An antibody Fv against a bacterial DUF296 domain-containing protein

The starting design is an antibody Fv whose heavy and light chains lie across the strands and adjoining loops of a bacterial DUF296 domain-containing protein. All structures here are models, and every effect on binding is computed rather than measured.

Target: MKFQFTPEKIREIEKVLETKFTKKGNVYRAVMDNESENRRLSLEIYPDIKIGEKTGNLISIFTTGAHIQLHFCAGFVASDFLGEVTFFGQHAGRLSGIVVEKQAACSVFTNVDTGLLSGDFEKLAPEVMLSGIALSLTEPLLDKNDSQ

Starting Fv: VH: EVQLQQSGPELVQPGASVKISCKTSGYTFTDYNIHWVKQSHGKSLEWIGGINPEDGEASYKQSFKDKATLTVDKSSSTAYMELNSLTSEDSAVYYCATEDGEYWGQGTLVTVSA VL: DILLTQSPAILSVSPGERVSFSCRASQSVRVLLHWFQQRINGSPRLLIEYVDTLISGIPSRFSGSGSGTDFTLTINSVESEDIADYYCQQDRDYPYTFGSGTKLEIK

Folding the sequences together gives this model.
């Protein structure tokens, strides 16, 4: 039942994000960029480390002006179609995560009530799950037929 | 302080084998992958391969797959590279280094006599 | 294999001059490009990782720039201890590769 970052899973992430992880201590580190947008992102994966009184997976991201962490990462969804990897965790029926894009961008989502989203998201294909989450979060804005 | 201490120079006959050691200290041996690099006299650096000391899994540049064998000994915190079937083209200085390139051994000169 | 081409092969300058070393990759290595110094009879020494991040203990006169396929190492004011060969290296793809090197000489 426990999710673990295996070498095979690390290779899956490398393929989708078009990057390479370097092992440094107990950390996998990748540095990505987007030349046209002048962006750089460092992605660090800490498998099964001590976080407070418990152990778990930590995802740490450094960008210009931000340091973002996901504590107790419970898994990831890799989408070759979207060029994205979504690291997620769940607490008290709420889903939170970080989306990392091969273009060296990231975004966070938090406090998504899994009861408001239909289906069993952990069992869906990455493209379907990401589309479902995005539509659920943006649907009211799109229904107004906004143009500006 | 981190140190990678390599074994001393080797003068060998063609067709022989040599095993170069790289003893590490100042850090936890399994924390870094170890890479090996060849430098022929007056030439650039050439990556041979790397090894993960946690599980002993090695990867090689294709041209070195049948030439080099990488191993580790966790109990002595030592990495090894064995070169077989030596020819004059194998005469070079060989380095071990941590994967991130921050720490290097002093180099081991291998000379294959003509 | 990703080829790294360094130019020029030899730079000859006076102390205090600004110098630049060029490294060109045969295909994009994004920012996975690093610079090494090698003094005569010495081991390679990492100067800069990820194009522009100076390694601890390396003098601030060293800097790096570029991305993708074109990269530059710069020494703002050359000192006599900078006499060495300089190599770029990529770790984007296996096999990892090094550039052909540029020798820095002081007049």
């Amino acid at each position: 039942m426990k999710f673990q970052f295996t070498p095979e899973k690390i290779r899956e992430i490398e393929k989708v994000l078009e990057t390479k992880f370097t092992k440094k201590g107990n950390v996998y580190r990748a540095v990505m960029d987007n030349e046209s947008e002048n962006r750089r992102l460092s992605l660090e994966i800490y498998p099964d480390i001590k976080i407070g009184e418990k152990t778990g997976n930590l995802i740490s991201i450094f960008t210009t002006g931000a340091h973002i962490q996901l504590h107790f990462c419970a898994g990831f969804v890799a989408s070759d179609f979207l060029g994205e990897v979504t690291f997620f965790g769940q607490h008290a029926g709420r889903l939170s995560g970080i989306v990392v894009e091969k273009q060296a961008a990231c975004s966070v989502f938090t406090n998504v009530d899994t009861g408001l989203l239909s289906g069993d998201f952990e069992k869906l294909a990455p493209e379907v799950m990401l589309s479902g989450i995005a539509l659920s979060l943006t649907e009211p804005l799109l229904d107004k037929n906004d143009s500006q | 302080e981190v140190q990678l201490q390599q074994s001393g120079p080797e003068l060998v006959q063609p067709g022989a084998s040599v095993k170069i050691s790289c003893k590490t200290s100042g850090y936890t041996f399994t924390d870094y992958n170890i890479h090996w690099v060849k430098q022929s006299h007056g030439k650039s650096l050439e990556w041979i391969g790397g090894i993960n000391p946690e599980d002993g899994e090695a990867s090689y540049k294709q041209s070195f797959k049948d030439k080099a064998t990488l191993t580790v000994d966790k109990s002595s915190s030592t990495a090894y590279m064995e070169l077989n079937s030596l020819t004059s083209e194998d005469s070079a200085v060989y380095y071990c280094a941590t994967e991130d390139g921050e720490y290097w051994g002093q180099g081991t000169l291998v000379t294959v006599s003509a | 294999d990703i080829l790294l081409t360094q130019s020029p092969a030899i730079l000859s300058v006076s102390p205090g001059e600004r110098v630049s070393f060029s490294c060109r990759a045969s295909q994009s290595v994004r920012v996975l490009l690093h610079w090494f110094q090698q003094r005569i009879n010495g081991s390679p020494r990492l100067l800069i990782e990820y194009v522009d991040t100076l390694i601890s203990g390396i003098p601030s006169r060293f800097s790096g720039s570029g991305s993708g396929t074109d990269f530059t190492l710069t020494i703002n004011s050359v000192e006599s201890e900078d006499i060495a060969d300089y190599y770029c290296q990529q770790d984007r793809d296996y096999p990892y590769t090094f550039g052909s090197g540029t020798k820095l000489e002081i007049k």

Numbering runs sequentially along each chain. Heavy Asp100 and Glu102 form salt bridges with target Lys24, while light Glu49 and Asp52 pair with target Arg29 and Arg40, respectively. Light Val31 and Tyr50 rest against target Val31. Each mutant is compared with the template, the best design up to that point.

Heavy D100E with light D52N is predicted to destabilize the complex severely. The edits lengthen the acid paired with target Lys24 and neutralize the one paired with target Arg40. No reliable pose emerges, and either disturbed salt bridge could be responsible.

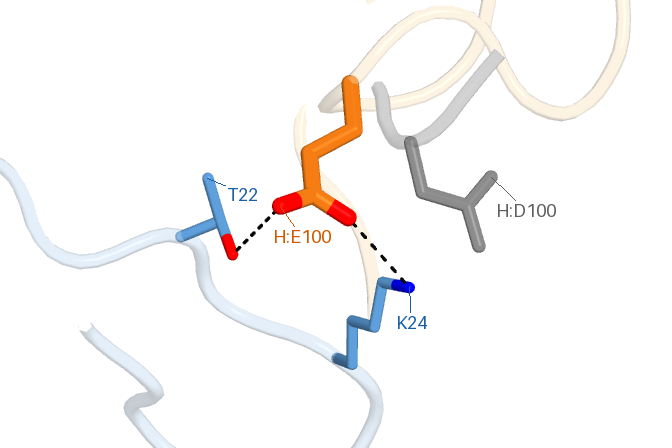
Heavy D100E near target Thr22 and Lys24, with the old side chain gray, the new one orange and target residues blue. In every panel, a dashed line is a polar contact in that particular model; a bond that most other predictions lack is treated as absent in the text.

Heavy T30D with heavy Y32L is predicted to be highly damaging. In the template, Thr30 only grazes target Lys23, whereas Tyr32 lies against target Lys24. Leucine may be a poor substitute for that broad ring, but the mutant's placement is uncertain and the edits cannot be separated.

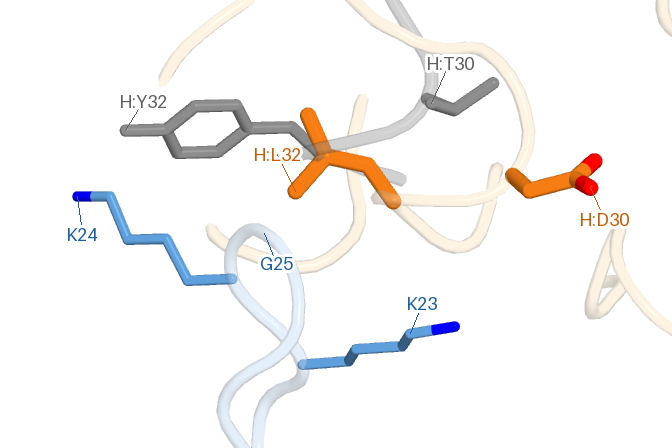
Heavy Y32L and T30D beside target Lys23, Lys24 and Gly25.

Light V31W alone is predicted to weaken binding greatly. The valine nestles among target Val31, Asp33 and Arg40, and with tryptophan the Fv finds no convincing position. The large indole probably does not fit.

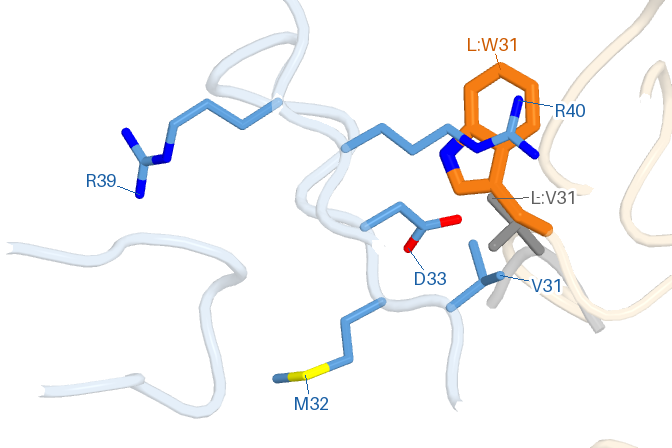
Light V31W among target Val31, Asp33 and Arg40.

With light V31I and D52S, predicted affinity is again much lower. Isoleucine adds bulk at the same close contact, and serine removes a charge partner of target Arg40. Lacking a dependable pose, the model cannot distinguish crowding from lost attraction.

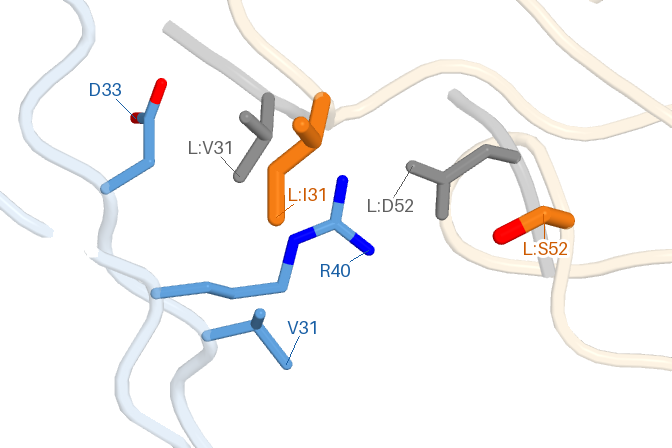
Light V31I and D52S with target Val31, Asp33 and Arg40.

Light T53E is predicted to stabilize the complex. Threonine hardly reaches target Arg40, but glutamate forms salt bridges with both Arg29 and Arg40, its length and charge apparently suiting this basic patch. Light Val31 loses contact with target Arg40, while heavy Asp100 settles against target Lys24. This mutant becomes the template.

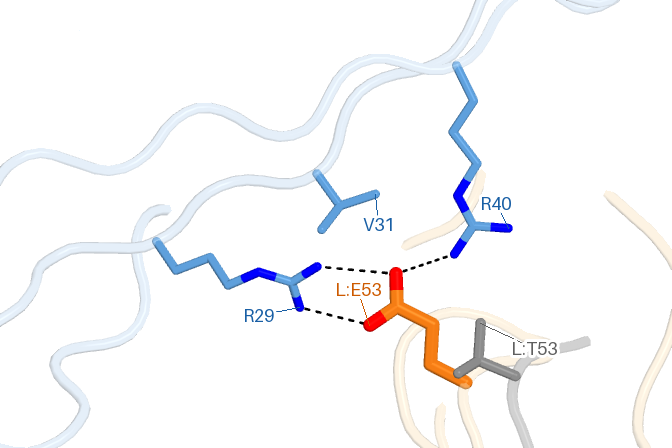
Light T53E near target Arg29, Val31 and Arg40.

Light Y50H with light R92M is predicted to weaken binding. Histidine keeps the tyrosine's contact with target Val31 and its backbone hydrogen bond to target Arg40. Methionine gives up the arginine's faint contact with target Lys20, and heavy Thr30 loses a backbone hydrogen bond to target Lys23. These modest changes do not clearly locate the cost, and the template stands.

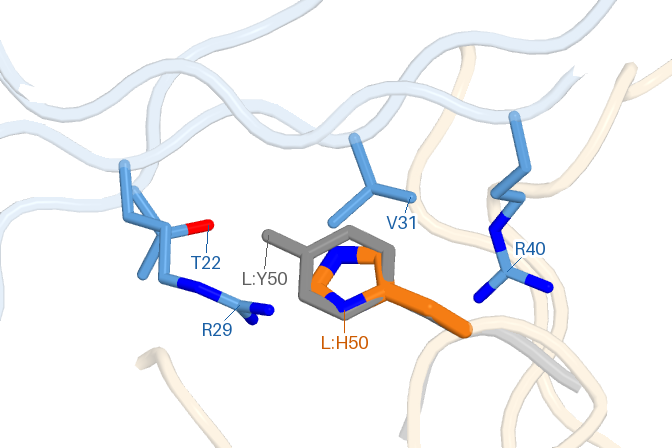
Light Y50H with target Thr22, Arg29, Val31 and Arg40.

Heavy E57D with light L32F is predicted to be very damaging. Heavy Glu57 has no lasting target contact, while light Leu32 leans on target Lys20. Crowding by phenylalanine is therefore the likelier cause, although there is no trustworthy pose to confirm it.

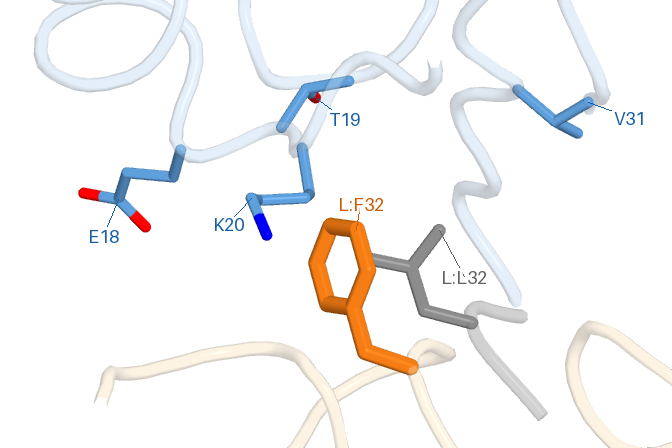
Light L32F near target Glu18, Thr19, Lys20 and Val31.

Heavy N52D with light L32H and D52S is predicted to be tolerated, with no clear gain. The new heavy aspartate trades a glancing contact with target Pro7 for a salt bridge to Lys23, and the histidine exchanges packing against target Lys20 for a hydrogen bond to the target Val31 backbone. The serine loses the bridge to target Arg40. Gains may offset losses, and light Glu53 may now cover for the missing acid. The edits are not kept.

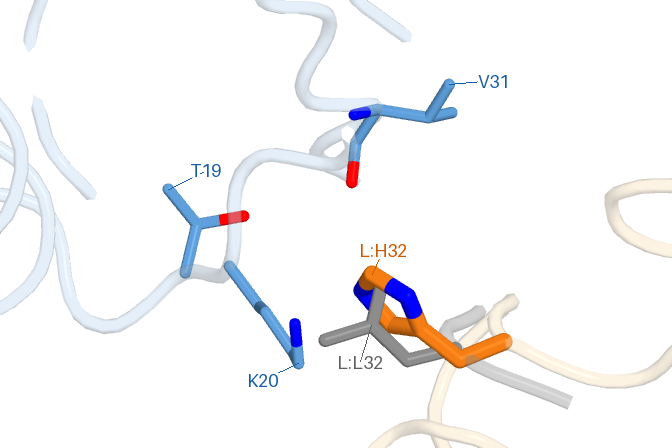
Light L32H beside target Thr19, Lys20 and Val31.

Predicted affinity is lower with heavy E57Y. The glutamate has no stable partner, and tyrosine merely brushes target Arg11. Contacts appear elsewhere, including a salt bridge from heavy Asp55 to target Arg11, so they do not explain the decline. Glu57 stays.

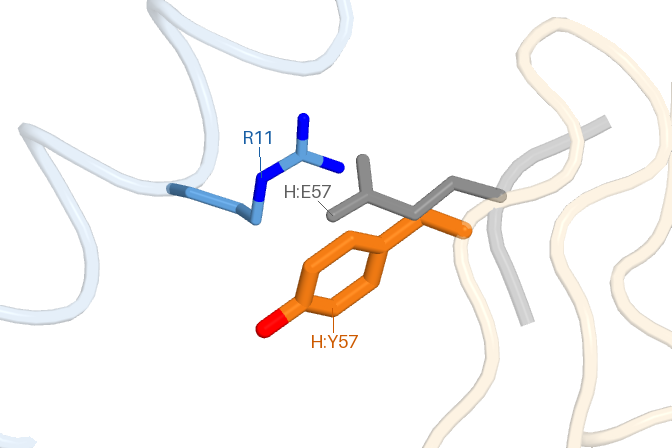
Heavy E57Y near target Arg11.

Heavy E54I with light L32N is predicted to be advantageous. Isoleucine gives up a salt bridge with target Lys23 to lie against Pro7, a natural partner for a nonpolar side chain. Asparagine only skims target Lys20 and Val31, while light Tyr94 takes up contact with Lys20 and light Arg92 hydrogen-bonds to the target Glu18 backbone. Either edit could supply the benefit, and both enter the template.

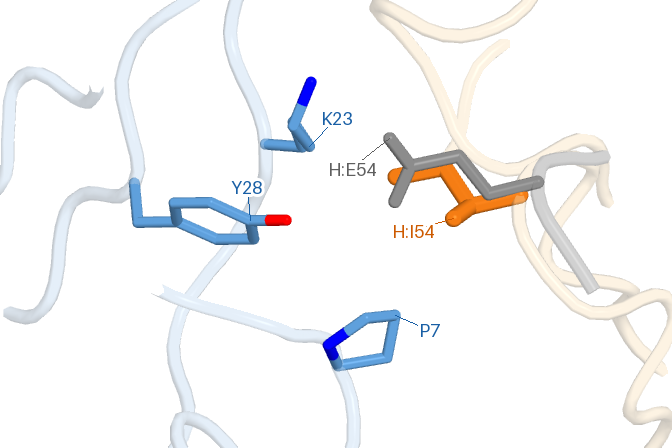
Heavy E54I with target Pro7, Lys23 and Tyr28.

Heavy D100E with light N32Y is predicted to destabilize the complex sharply, leaving no well-defined pose. The first edit lengthens an acid that both touches and pairs with target Lys24, and the second puts a large ring near target Lys20 and Val31. Both echo earlier unfavorable mutants, but neither is tested alone.

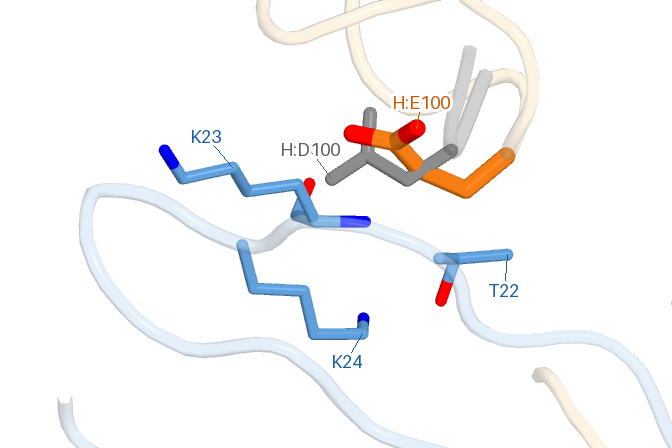
Heavy D100E beside target Thr22, Lys23 and Lys24.

Light Y50R with light D91T is predicted to weaken binding drastically. Tyr50 covers target Val31, and Asp91 lightly contacts target Lys20 and Thr22. The mutant cannot be placed with assurance, but adding a positive charge and removing a negative one plausibly conflicts with so basic a surface.

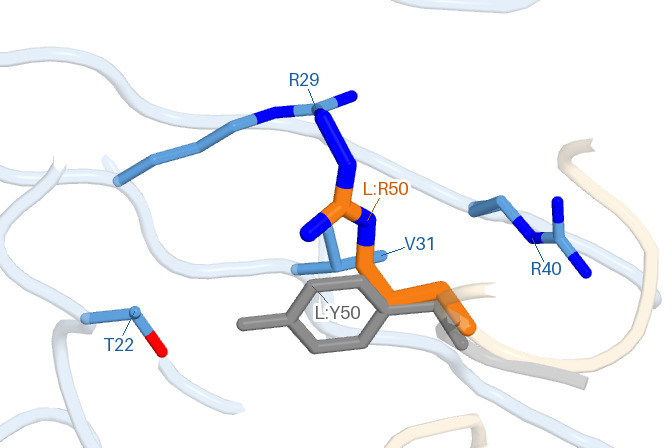
Light Y50R among target Thr22, Arg29, Val31 and Arg40.

For heavy I54S and E99Y with light Y94N, predicted affinity is far lower. The original side chains lie against target Pro7, Thr22 and Lys20, respectively. Serine and asparagine offer less packing surface, while tyrosine adds bulk and removes a charge. The binding mode is unresolved, so no single edit can be blamed.

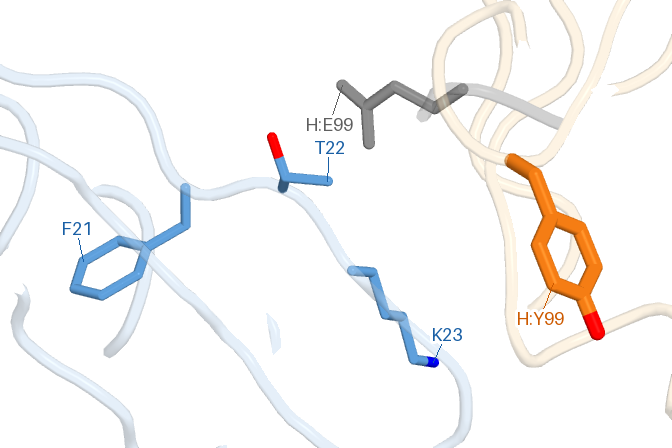
Heavy E99Y near target Phe21, Thr22 and Lys23.

Light R30H is predicted to leave binding essentially unchanged. Arginine contacts target Asp33 through packing, a salt bridge and a hydrogen bond to its backbone. Histidine still touches and hydrogen-bonds to Asp33, suggesting that a full positive charge is dispensable here. The template keeps arginine.

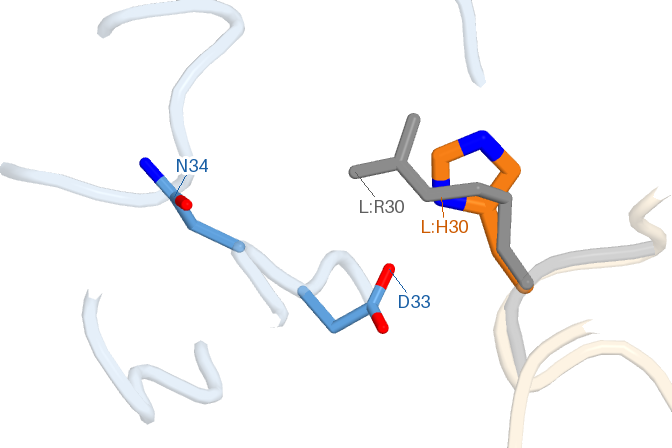
Light R30H beside target Asp33 and Asn34.

Heavy P53T, G56D and E102D together are predicted to strengthen binding. Glu102 has only marginal contact with target Lys24 in the current template, whereas the shorter aspartate forms a salt bridge. Positions 53 and 56 make no persistent target contact before or after, but may adjust their loop, since heavy Asn52 now meets target Pro7 and heavy Ile54 reaches target Lys23. Light Tyr94 loses its packing against target Lys20. The benefit belongs to the set, which is carried forward.

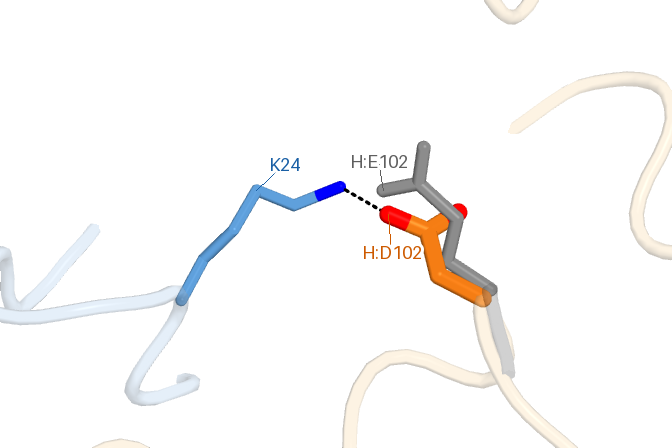
Heavy E102D near target Lys24.

Heavy Y32G with light D91Q is predicted to be severely damaging. Glycine removes the ring lying over target Lys24 and Gly25, and glutamine loses the aspartate's weak contacts with target Lys20 and Thr22. The Fv shifts: heavy Asn52 and Ile54 meet target Arg11, while heavy Thr30 and Asp31 lose their backbone hydrogen bonds to target Lys23 and Gly25. The tyrosine may anchor this loop, though the light edit could also contribute.

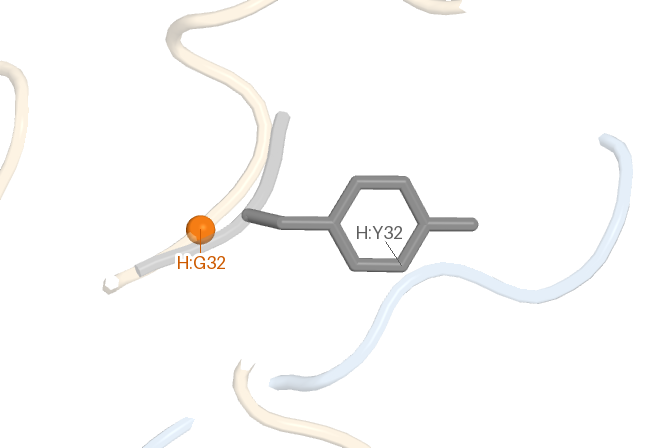
Heavy Y32G, with the old binder laid onto the new pose and no target residue close enough to draw.

The best design overall carries heavy P53T, E54I, G56D and E102D with light L32N and T53E. Its interface is modeled with confidence, and its predicted affinity is far higher than that of the starting Fv.

Final Fv: VH: EVQLQQSGPELVQPGASVKISCKTSGYTFTDYNIHWVKQSHGKSLEWIGGINTIDDEASYKQSFKDKATLTVDKSSSTAYMELNSLTSEDSAVYYCATEDGDYWGQGTLVTVSA VL: DILLTQSPAILSVSPGERVSFSCRASQSVRVNLHWFQQRINGSPRLLIEYVDELISGIPSRFSGSGSGTDFTLTINSVESEDIADYYCQQDRDYPYTFGSGTKLEIK

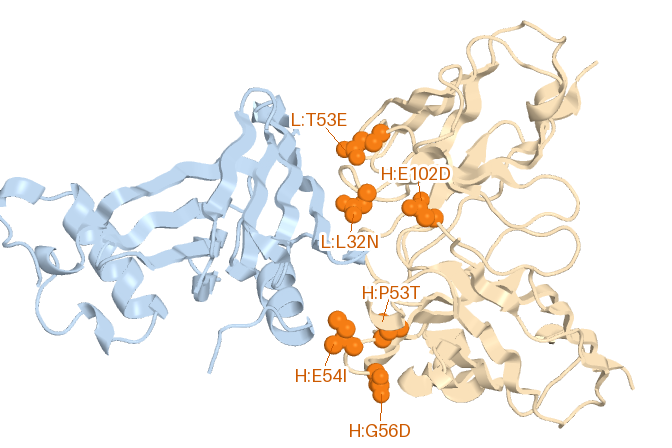
The final complex, with the target pale blue, the binder pale orange and side chains that differ from the start as orange spheres.

For this target, the predictions favor acids facing its basic residues. Aspartates at heavy 100 and 102 serve target Lys24, while light Glu49, Asp52 and Glu53 engage target Arg29 and Arg40. Light Glu53 has the clearest support, being advantageous as a lone edit. Around these charges, the models favor a tyrosine at heavy 32 over target Lys24 and Gly25, a nonpolar side chain at heavy 54 against target Pro7, and a compact valine at light 31 with tyrosine at light 50 against target Val31. Light 32 accepts a modest polar residue, and light 30 accepts either arginine or histidine opposite target Asp33.

The predictions argue directly against tryptophan at light 31 and tyrosine at heavy 57. With less certainty, because the edits come in combination, they also disfavor phenylalanine or tyrosine at light 32, arginine at light 50, a longer acid at heavy 100, and loss of heavy Tyr32 or light Asp91.